# Fitting a minibinder to a DUF6817 protein

Our target was a DUF6817 domain-containing protein from Gammaproteobacteria, possibly just one domain of it.

Target sequence: MNSKFNKLSELGAGEFEHLNGSLINHLNSTYQLLEKWGASQELCDSGLYHAAYGTAGFEAQVVSLSQRNDIAKIIGKTAEEIVYLYCSCDRGFVFNNFNGNSAIKFRDRFTETEFELTHEQAQQFCELTVANELELAIDSVEFLKEHGQGLLNLFLKMKPLLSKPANETVKSVLGSVA

The site was a largely helical surface with neighbouring loop residues, and we started from a 72-residue minibinder.

Starting binder: MRRLSRDEQLEAFKAAMAERAEERGANGRARRLYRLAVLAFLFYQQGLLSPREFRRFLRRQTGVSPDDLPFL

This is the structural model for those sequences.
Amino acid sequence: MNSKFNKLSELGAGEFEHLNGSLINHLNSTYQLLEKWGASQELCDSGLYHAAYGTAGFEAQVVSLSQRNDIAKIIGKTAEEIVYLYCSCDRGFVFNNFNGNSAIKFRDRFTETEFELTHEQAQQFCELTVANELELAIDSVEFLKEHGQGLLNLFLKMKPLLSKPANETVKSVLGSVA
Amino acid sequence: MRRLSRDEQLEAFKAAMAERAEERGANGRARRLYRLAVLAFLFYQQGLLSPREFRRFLRRQTGVSPDDLPFL
């Protein structure tokens, strides 16, 4: 779980409201970072909605999987498919098997199926992953200190799949932890 | 319908935000604000935002008075 959001159940109502507002701000900032990098509108929208069905590290769901059509009506089918892919990611499987090749072996945690991402899916998945994690690292010195080296190692393996501005941002944000 | 279902409230909210976006013109900022406002409303319906926090968000981010939306 992302450590910033793991504490929701341990806080009182007032702190809970603040943390949920922080989640909305994080999602909006992820959109803006992707936009700054020149990402497609669909990828930007997927960044805004990337936690809709929960993620392996943050399982609070805004909507259920039965509501995928409702989300698609808001952000479009293409963006919703990216959101589903991102939410479905079995992070342990995917990142532990990632060896720096452009091919990504993926496991959908909802259906428990494995497949290889297409090149387009791999680019979208990596760009979104980097935008999400860098936004957290920019926002929290503690997150950067705890996770920065691991993220840098992972994102260097993603380099051939990332946009030039994304790679530059990785260096800018994470370069000092090397 | 004075007492809208949750689905009807969502559709009414989307319509109100779409109308507001049209008033601001067709641009990327207006489209993002629409999608952000609907996301915040989904949080509110799920109980992830309090009515007070959602109403403040609505006022600050969209310029819409919560009083203009009777189902809130």
């Amino acid at each position: 779980m992302n450590s910033k959001f793991n504490k929701l159940s341990e806080l009182g109502a007032g702190e809970f409201e603040h943390l949920n507002g922080s989640l909305i701000n994080h999602l909006n900032s992820t959109y803006q970072l992707l936009e700054k990098w020149g990402a497609s509108q669909e990828l930007c929208d997927s960044g805004l909605y990337h936690a809709a069905y929960g993620t392996a590290g943050f399982e609070a769901q805004v909507v259920s999987l039965s509501q995928r059509n409702d989300i698609a009506k808001i952000i479009g089918k293409t963006a919703e498919e990216i959101v589903y892919l991102y939410c479905s990611c079995d992070r342990g499987f995917v990142f532990n098997n990632f060896n720096g090749n452009s091919a990504i072996k993926f496991r959908d945690r909802f259906t428990e199926t494995e497949f290889e991402l297409t090149h387009e899916q791999a680019q979208q998945f990596c760009e979104l992953t980097v935008a999400n994690e860098l936004e957290l690292a920019i926002d929290s010195v503690e997150f950067l200190k705890e996770h920065g080296q691991g993220l840098l190692n992972l994102f260097l393996k993603m380099k051939p799949l990332l946009s030039k501005p994304a790679n530059e941002t990785v260096k800018s944000v994470l370069g000092s932890v090397a | 319908m004075r007492r809208l279902s949750r689905d009807e409230q969502l559709e009414a909210f989307k319509a109100a935000m779409a109308e507001r976006a049209e008033e601001r013109g067709a641009n990327g900022r207006a489209r993002r604000l629409y999608r952000l406002a609907v996301l915040a409303f989904l949080f509110y319906q799920q109980g992830l935002l309090s009515p007070r926090e959602f109403r403040r968000f609505l006022r600050r981010q969209t310029g819409v008075s919560p009083d203009d939306l009777p189902f809130l």

Every structure and outcome here was computed, and no affinity was measured.

In the starting model, the binder's second helix made most of the contacts, meeting a hydrophobic patch that included target L23, I24, L27, L48 and V62, with polar N28 and D45 also taking part. Each candidate carried substitutions in the binder and was compared with the incumbent, the best design so far.

## 1. R32E and V38A

With R32E and V38A, computed binding went down sharply. Binder R32 had hydrogen-bonded to target N28 and leaned on Y31, while binder V38 had rested against target I74. Reversing a charge or shrinking a hydrophobic side chain could each be costly, but the candidate could not be placed reliably, so the cause stayed open.

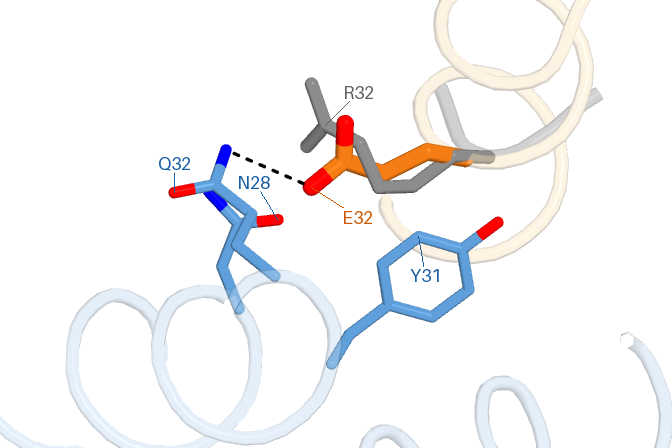
R32E near target N28, Y31 and Q32, with the old side chain gray, the new one orange and target residues blue. Here and below, any dashes link polar atoms that lie close in one sampled model; only those that persist from model to model count as bonds in the text.

## 2. Q45R and R52E

Q45R and R52E sent computed binding up. Neither position, in the second and third helices respectively, kept steady contact with the target before or after, so the contacts offered no explanation. This candidate became the incumbent.

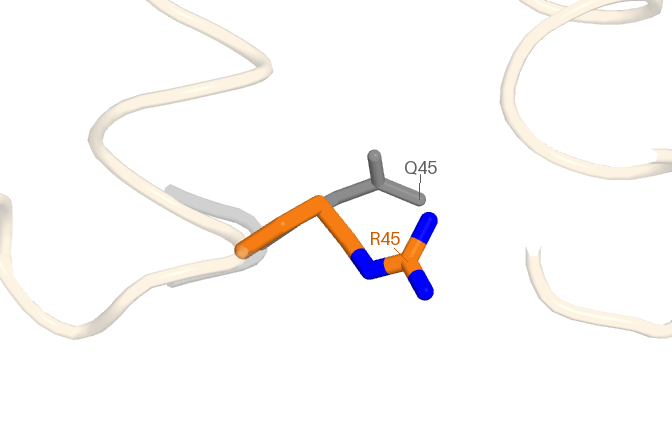
Q45R, with no target residue close enough to be drawn.

## 3. F43L, Q46A and E53S

Computed binding went up with F43L, Q46A and E53S. Leucine at binder position 43 kept phenylalanine's contacts with target L23, I24 and V62, giving up L27. Binder A46 still touched target V62. In the third helix, serine removed a negative charge near target E17, plausibly easing repulsion.

Elsewhere, binder L10, R32 and L36 gained contacts with target D70, Q32 and I24, respectively. No single substitution could take the credit, and all three were carried forward.

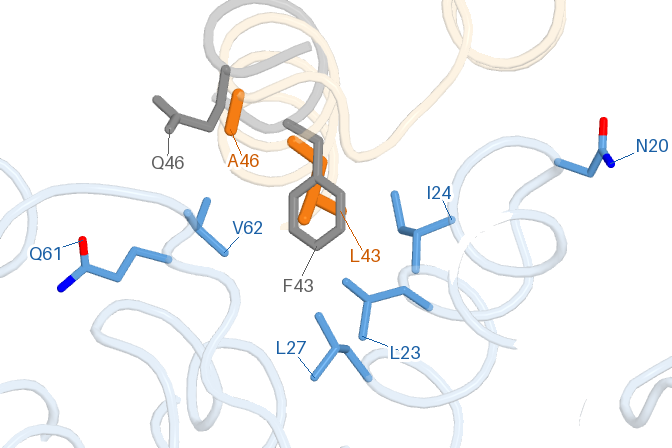
F43L and Q46A among target L23, I24, L27 and V62.

## 4. L43R and P70G

For L43R with P70G, computed binding went far down. Binder L43 had nestled against target L23, I24 and V62, greasy surroundings that would probably suit a charged arginine poorly. Binder P70, in a loop, had no steady target contact, though glycine could loosen the chain. No trustworthy pose emerged to test either idea.

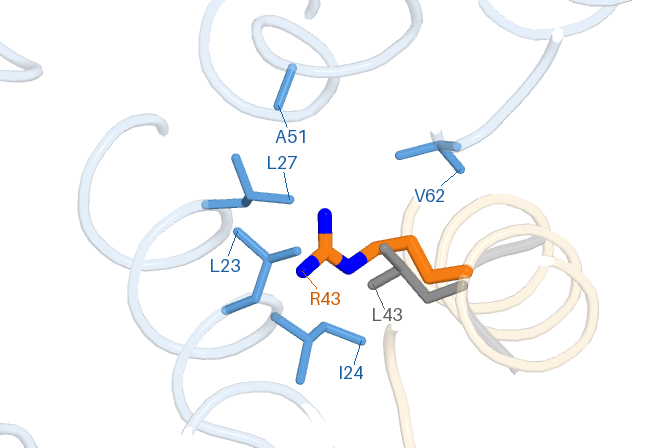
L43R laid onto the earlier design's pose, near target L23, I24 and V62.

## 5. A26N and L48R

The loop substitutions A26N and L48R took computed binding up. Binder position 26 made no lasting target contact either way. Binder L48 had touched target L23, A60 and V62, whereas arginine kept only A60, and binder R32 let go of target Q32. Those losses did not explain the gain. Both substitutions joined the incumbent.

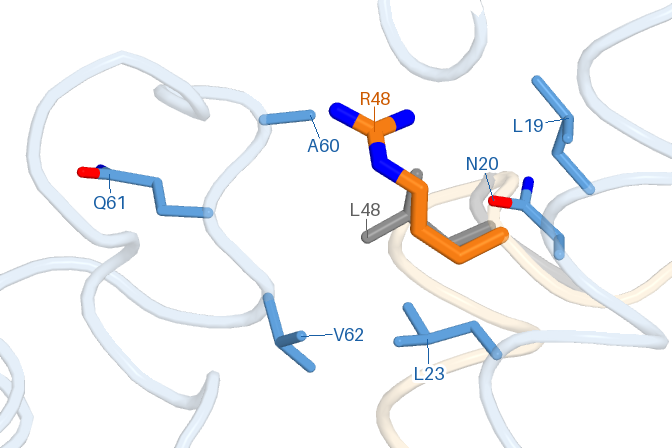
L48R beside target L23, A60 and V62.

## 6. R32K, L42A and R48Q

Combining R32K, L42A and R48Q drove computed binding steeply down. Lysine preserved the binder's hydrogen bond to target N28 and its contact with Y31. In the second helix, L42 had packed against target V63, which alanine only grazed. Binder Q48 met target L23 instead of A60. Lost hydrophobic packing was a plausible cause, though not an isolated one.

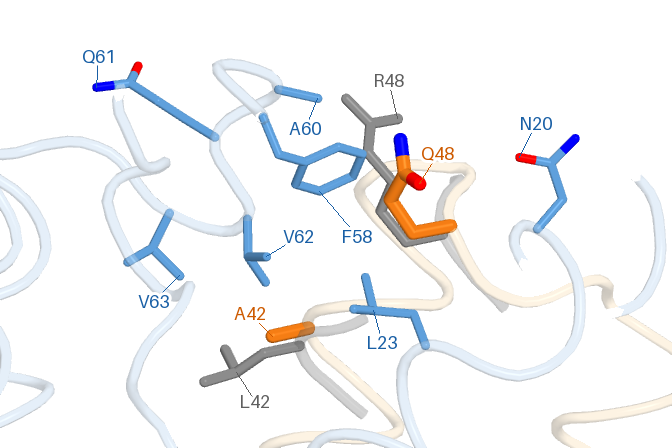
R48Q and L42A near target L23, A60, V62 and V63.

## 7. L39V and L42M

Computed binding went down heavily under L39V and L42M. Binder L39 had packed against target L27, L48 and Y49, with a backbone hydrogen bond to Y49, and binder L42 had met target V63. Both replacements were hydrophobic, so shape may have mattered: valine is shorter and less comfortable in a helix. The candidate's pose was too uncertain to say more.

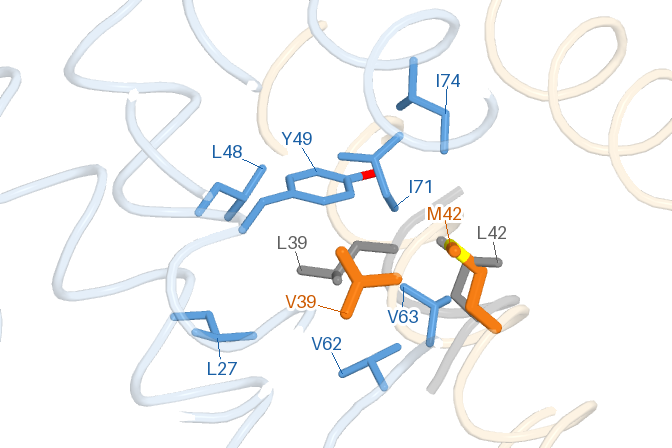
L42M and L39V among target L27, L48, Y49 and V63.

## 8. A40D and S50K

A40D and S50K brought computed binding a long way down. Binder position 40, in the second helix, brushed target I24 before and after, and loop position 50 shifted its faint contact from target E17 to E15. Target I24 lost binder L49 and gained binder L39. An aspartate beside that hydrophobic residue may have been unfavorable, but these small shifts hardly accounted for the drop.

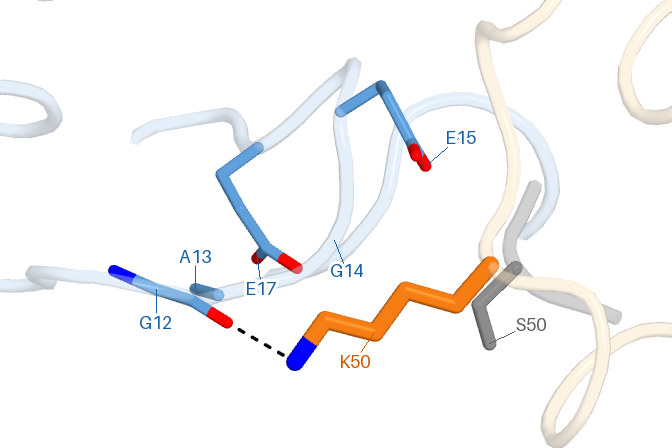
S50K near target E15 and E17.

## 9. L36W and R48N

Down went computed binding with L36W and R48N. Tryptophan kept binder L36's contacts with target I24, N28 and L48 and added a hydrogen bond to the I24 backbone. Binder N48 traded target A60 for a hydrogen bond to the Q61 backbone. Target V62 gained binder L39 and L42 but lost A46. Extra hydrogen bonds, evidently, did not guarantee a better prediction.

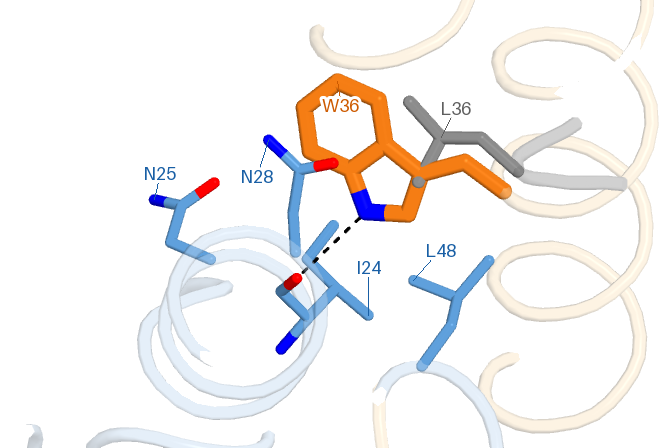
L36W beside target I24, N28 and L48.

## 10. L10Y, R48Q and L49T

After L10Y, R48Q and L49T, computed binding went down. The binder adopted a different pose: its Y10, Q48 and T49 met target A56, G150 and H147, where the old residues had been at D70, A60 and I24. Replacing the loop's leucine with polar threonine may have weakened the original arrangement, but the three changes could not be separated.

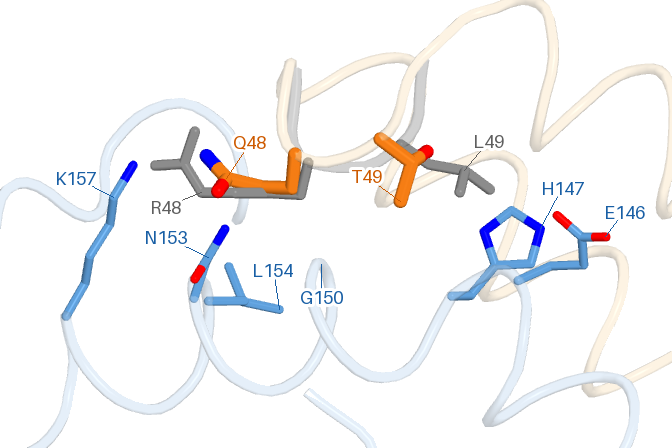
R48Q and L49T, with the old binder laid onto the new pose, near target H147 and G150.

## 11. L42Y and R48M

The pairing of L42Y and R48M moved computed binding down. Binder Y42 reached beyond target V63 to I71 and I74, and binder M48 added target L23 and V62 to A60. Binder A46 lost target V62, but the broader hydrophobic contact gave little hint of the decline.

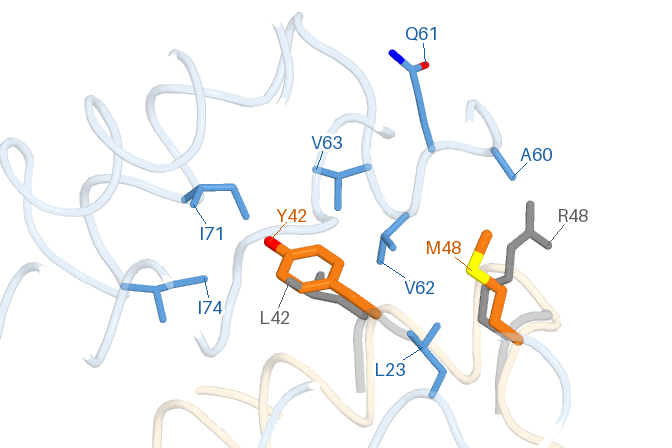
R48M and L42Y with target L23, A60, V62, V63, I71 and I74.

## 12. L36H and L43V

Computed binding went down when L36H accompanied L43V. Histidine retained binder position 36's partners, though with a more polar ring. Binder V43 kept target V62 but no longer reached L23 or I24. Binder L49 also lost target I24, and binder R35 its hydrogen bond to the target's I74 backbone. Thinner hydrophobic coverage may have contributed.

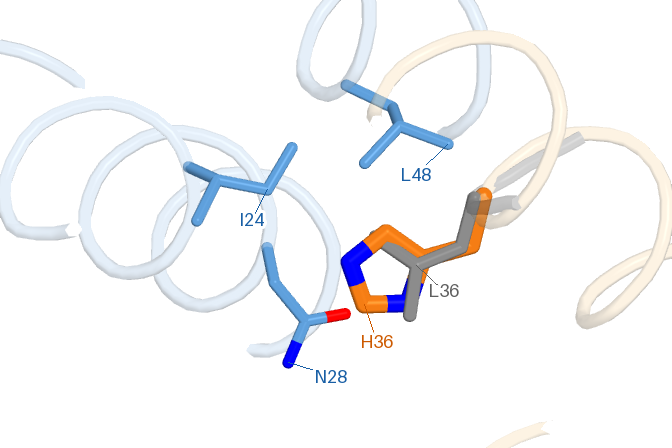
L36H against target I24, N28 and L48.

## 13. L10Y and K14N

In the first helix, L10Y and K14N pushed computed binding down. Binder position 10 exchanged a glancing contact with target D70 for one with I74. Binder K14 had skimmed target K73 and I74, while the shorter asparagine held no steady contact. Binder L49 again left target I24, suggesting an effect beyond the substituted helix.

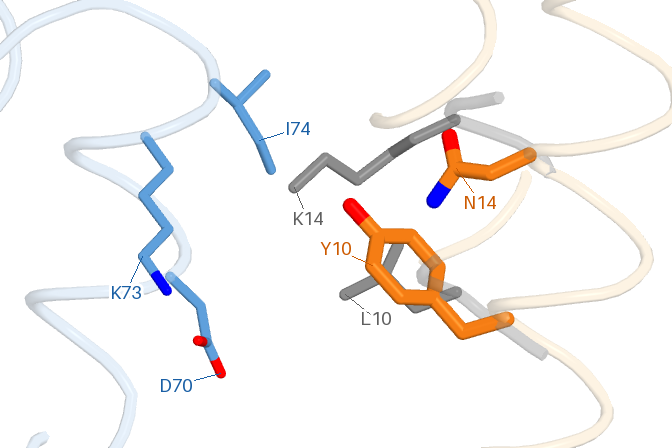
L10Y and K14N near target D70, K73 and I74.

## 14. L39W and L42A

L39W with L42A sent computed binding sharply down. Tryptophan may have been too bulky for binder L39's place among target L27, L48 and Y49, and alanine too small to cover target V63. Without a dependable pose, both remained inferences.

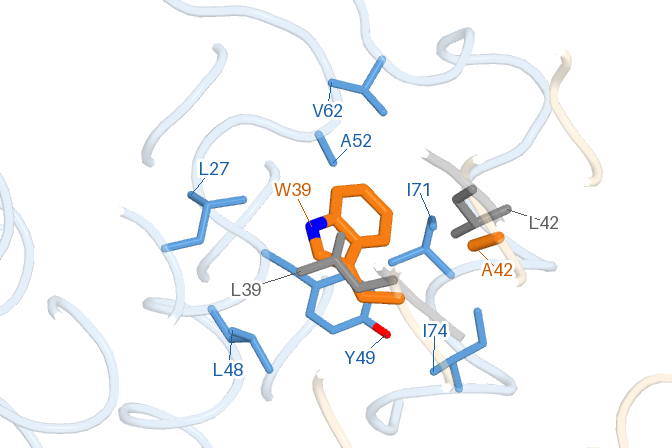
L39W and L42A near target L27, L48 and Y49.

## 15. R32P and S50G

With R32P and S50G, computed binding went down by a wide margin. Binder P32 still touched target Y31 but lost the hydrogen bond to N28, and proline can also distort a helix. The candidate gained a backbone hydrogen bond from binder G50 to target L19 and a contact between binder F57 and target I24, apparently too little to compensate.

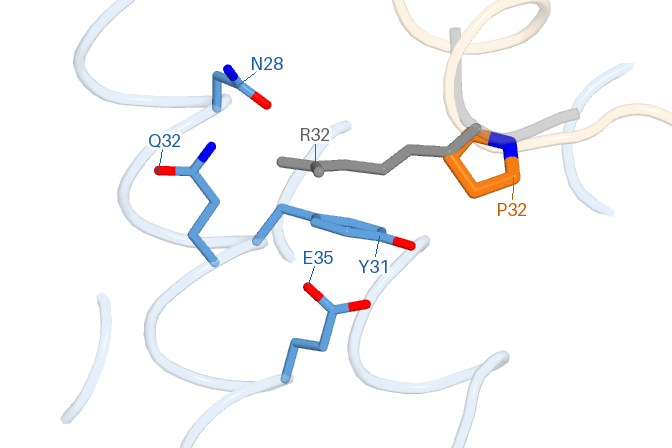
R32P beside target N28 and Y31.

## What this target wants

The best design was candidate 5, carrying A26N, F43L, Q45R, Q46A, L48R, R52E and E53S. Its computed binding was far above the starting design's, with a confidently predicted interface.

Final binder: MRRLSRDEQLEAFKAAMAERAEERGNNGRARRLYRLAVLAFLLYRAGRLSPESFRRFLRRQTGVSPDDLPFL

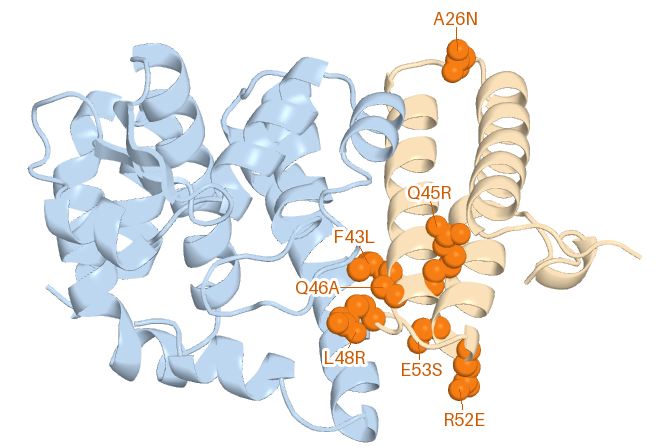
The final complex, with the target pale blue, the binder pale orange and side chains that differ from the start as orange spheres.

Because substitutions always came in groups, preferences at single positions remain tentative. The predictions favored medium-sized hydrophobic side chains along the binder's second helix: L36 against target I24 and L48, V38 against I74, L39 against L27, L48 and Y49, L42 against V63, and L43 against L23, I24 and V62. Binder A46 and L49 extended that surface to target V62 and I24.

Among polar contacts, the favored design kept binder R32 for target N28 and Y31, and binder R35, never substituted, for a salt bridge to target D45. It also had arginine at binder position 48, beside target A60, and a neutral residue at 53, where glutamate had approached target E17.

The predictions disfavored candidates that put charge against the hydrophobic patch, shortened or enlarged the central leucines, or replaced binder R32. Additional contacts alone were no assurance of better computed binding.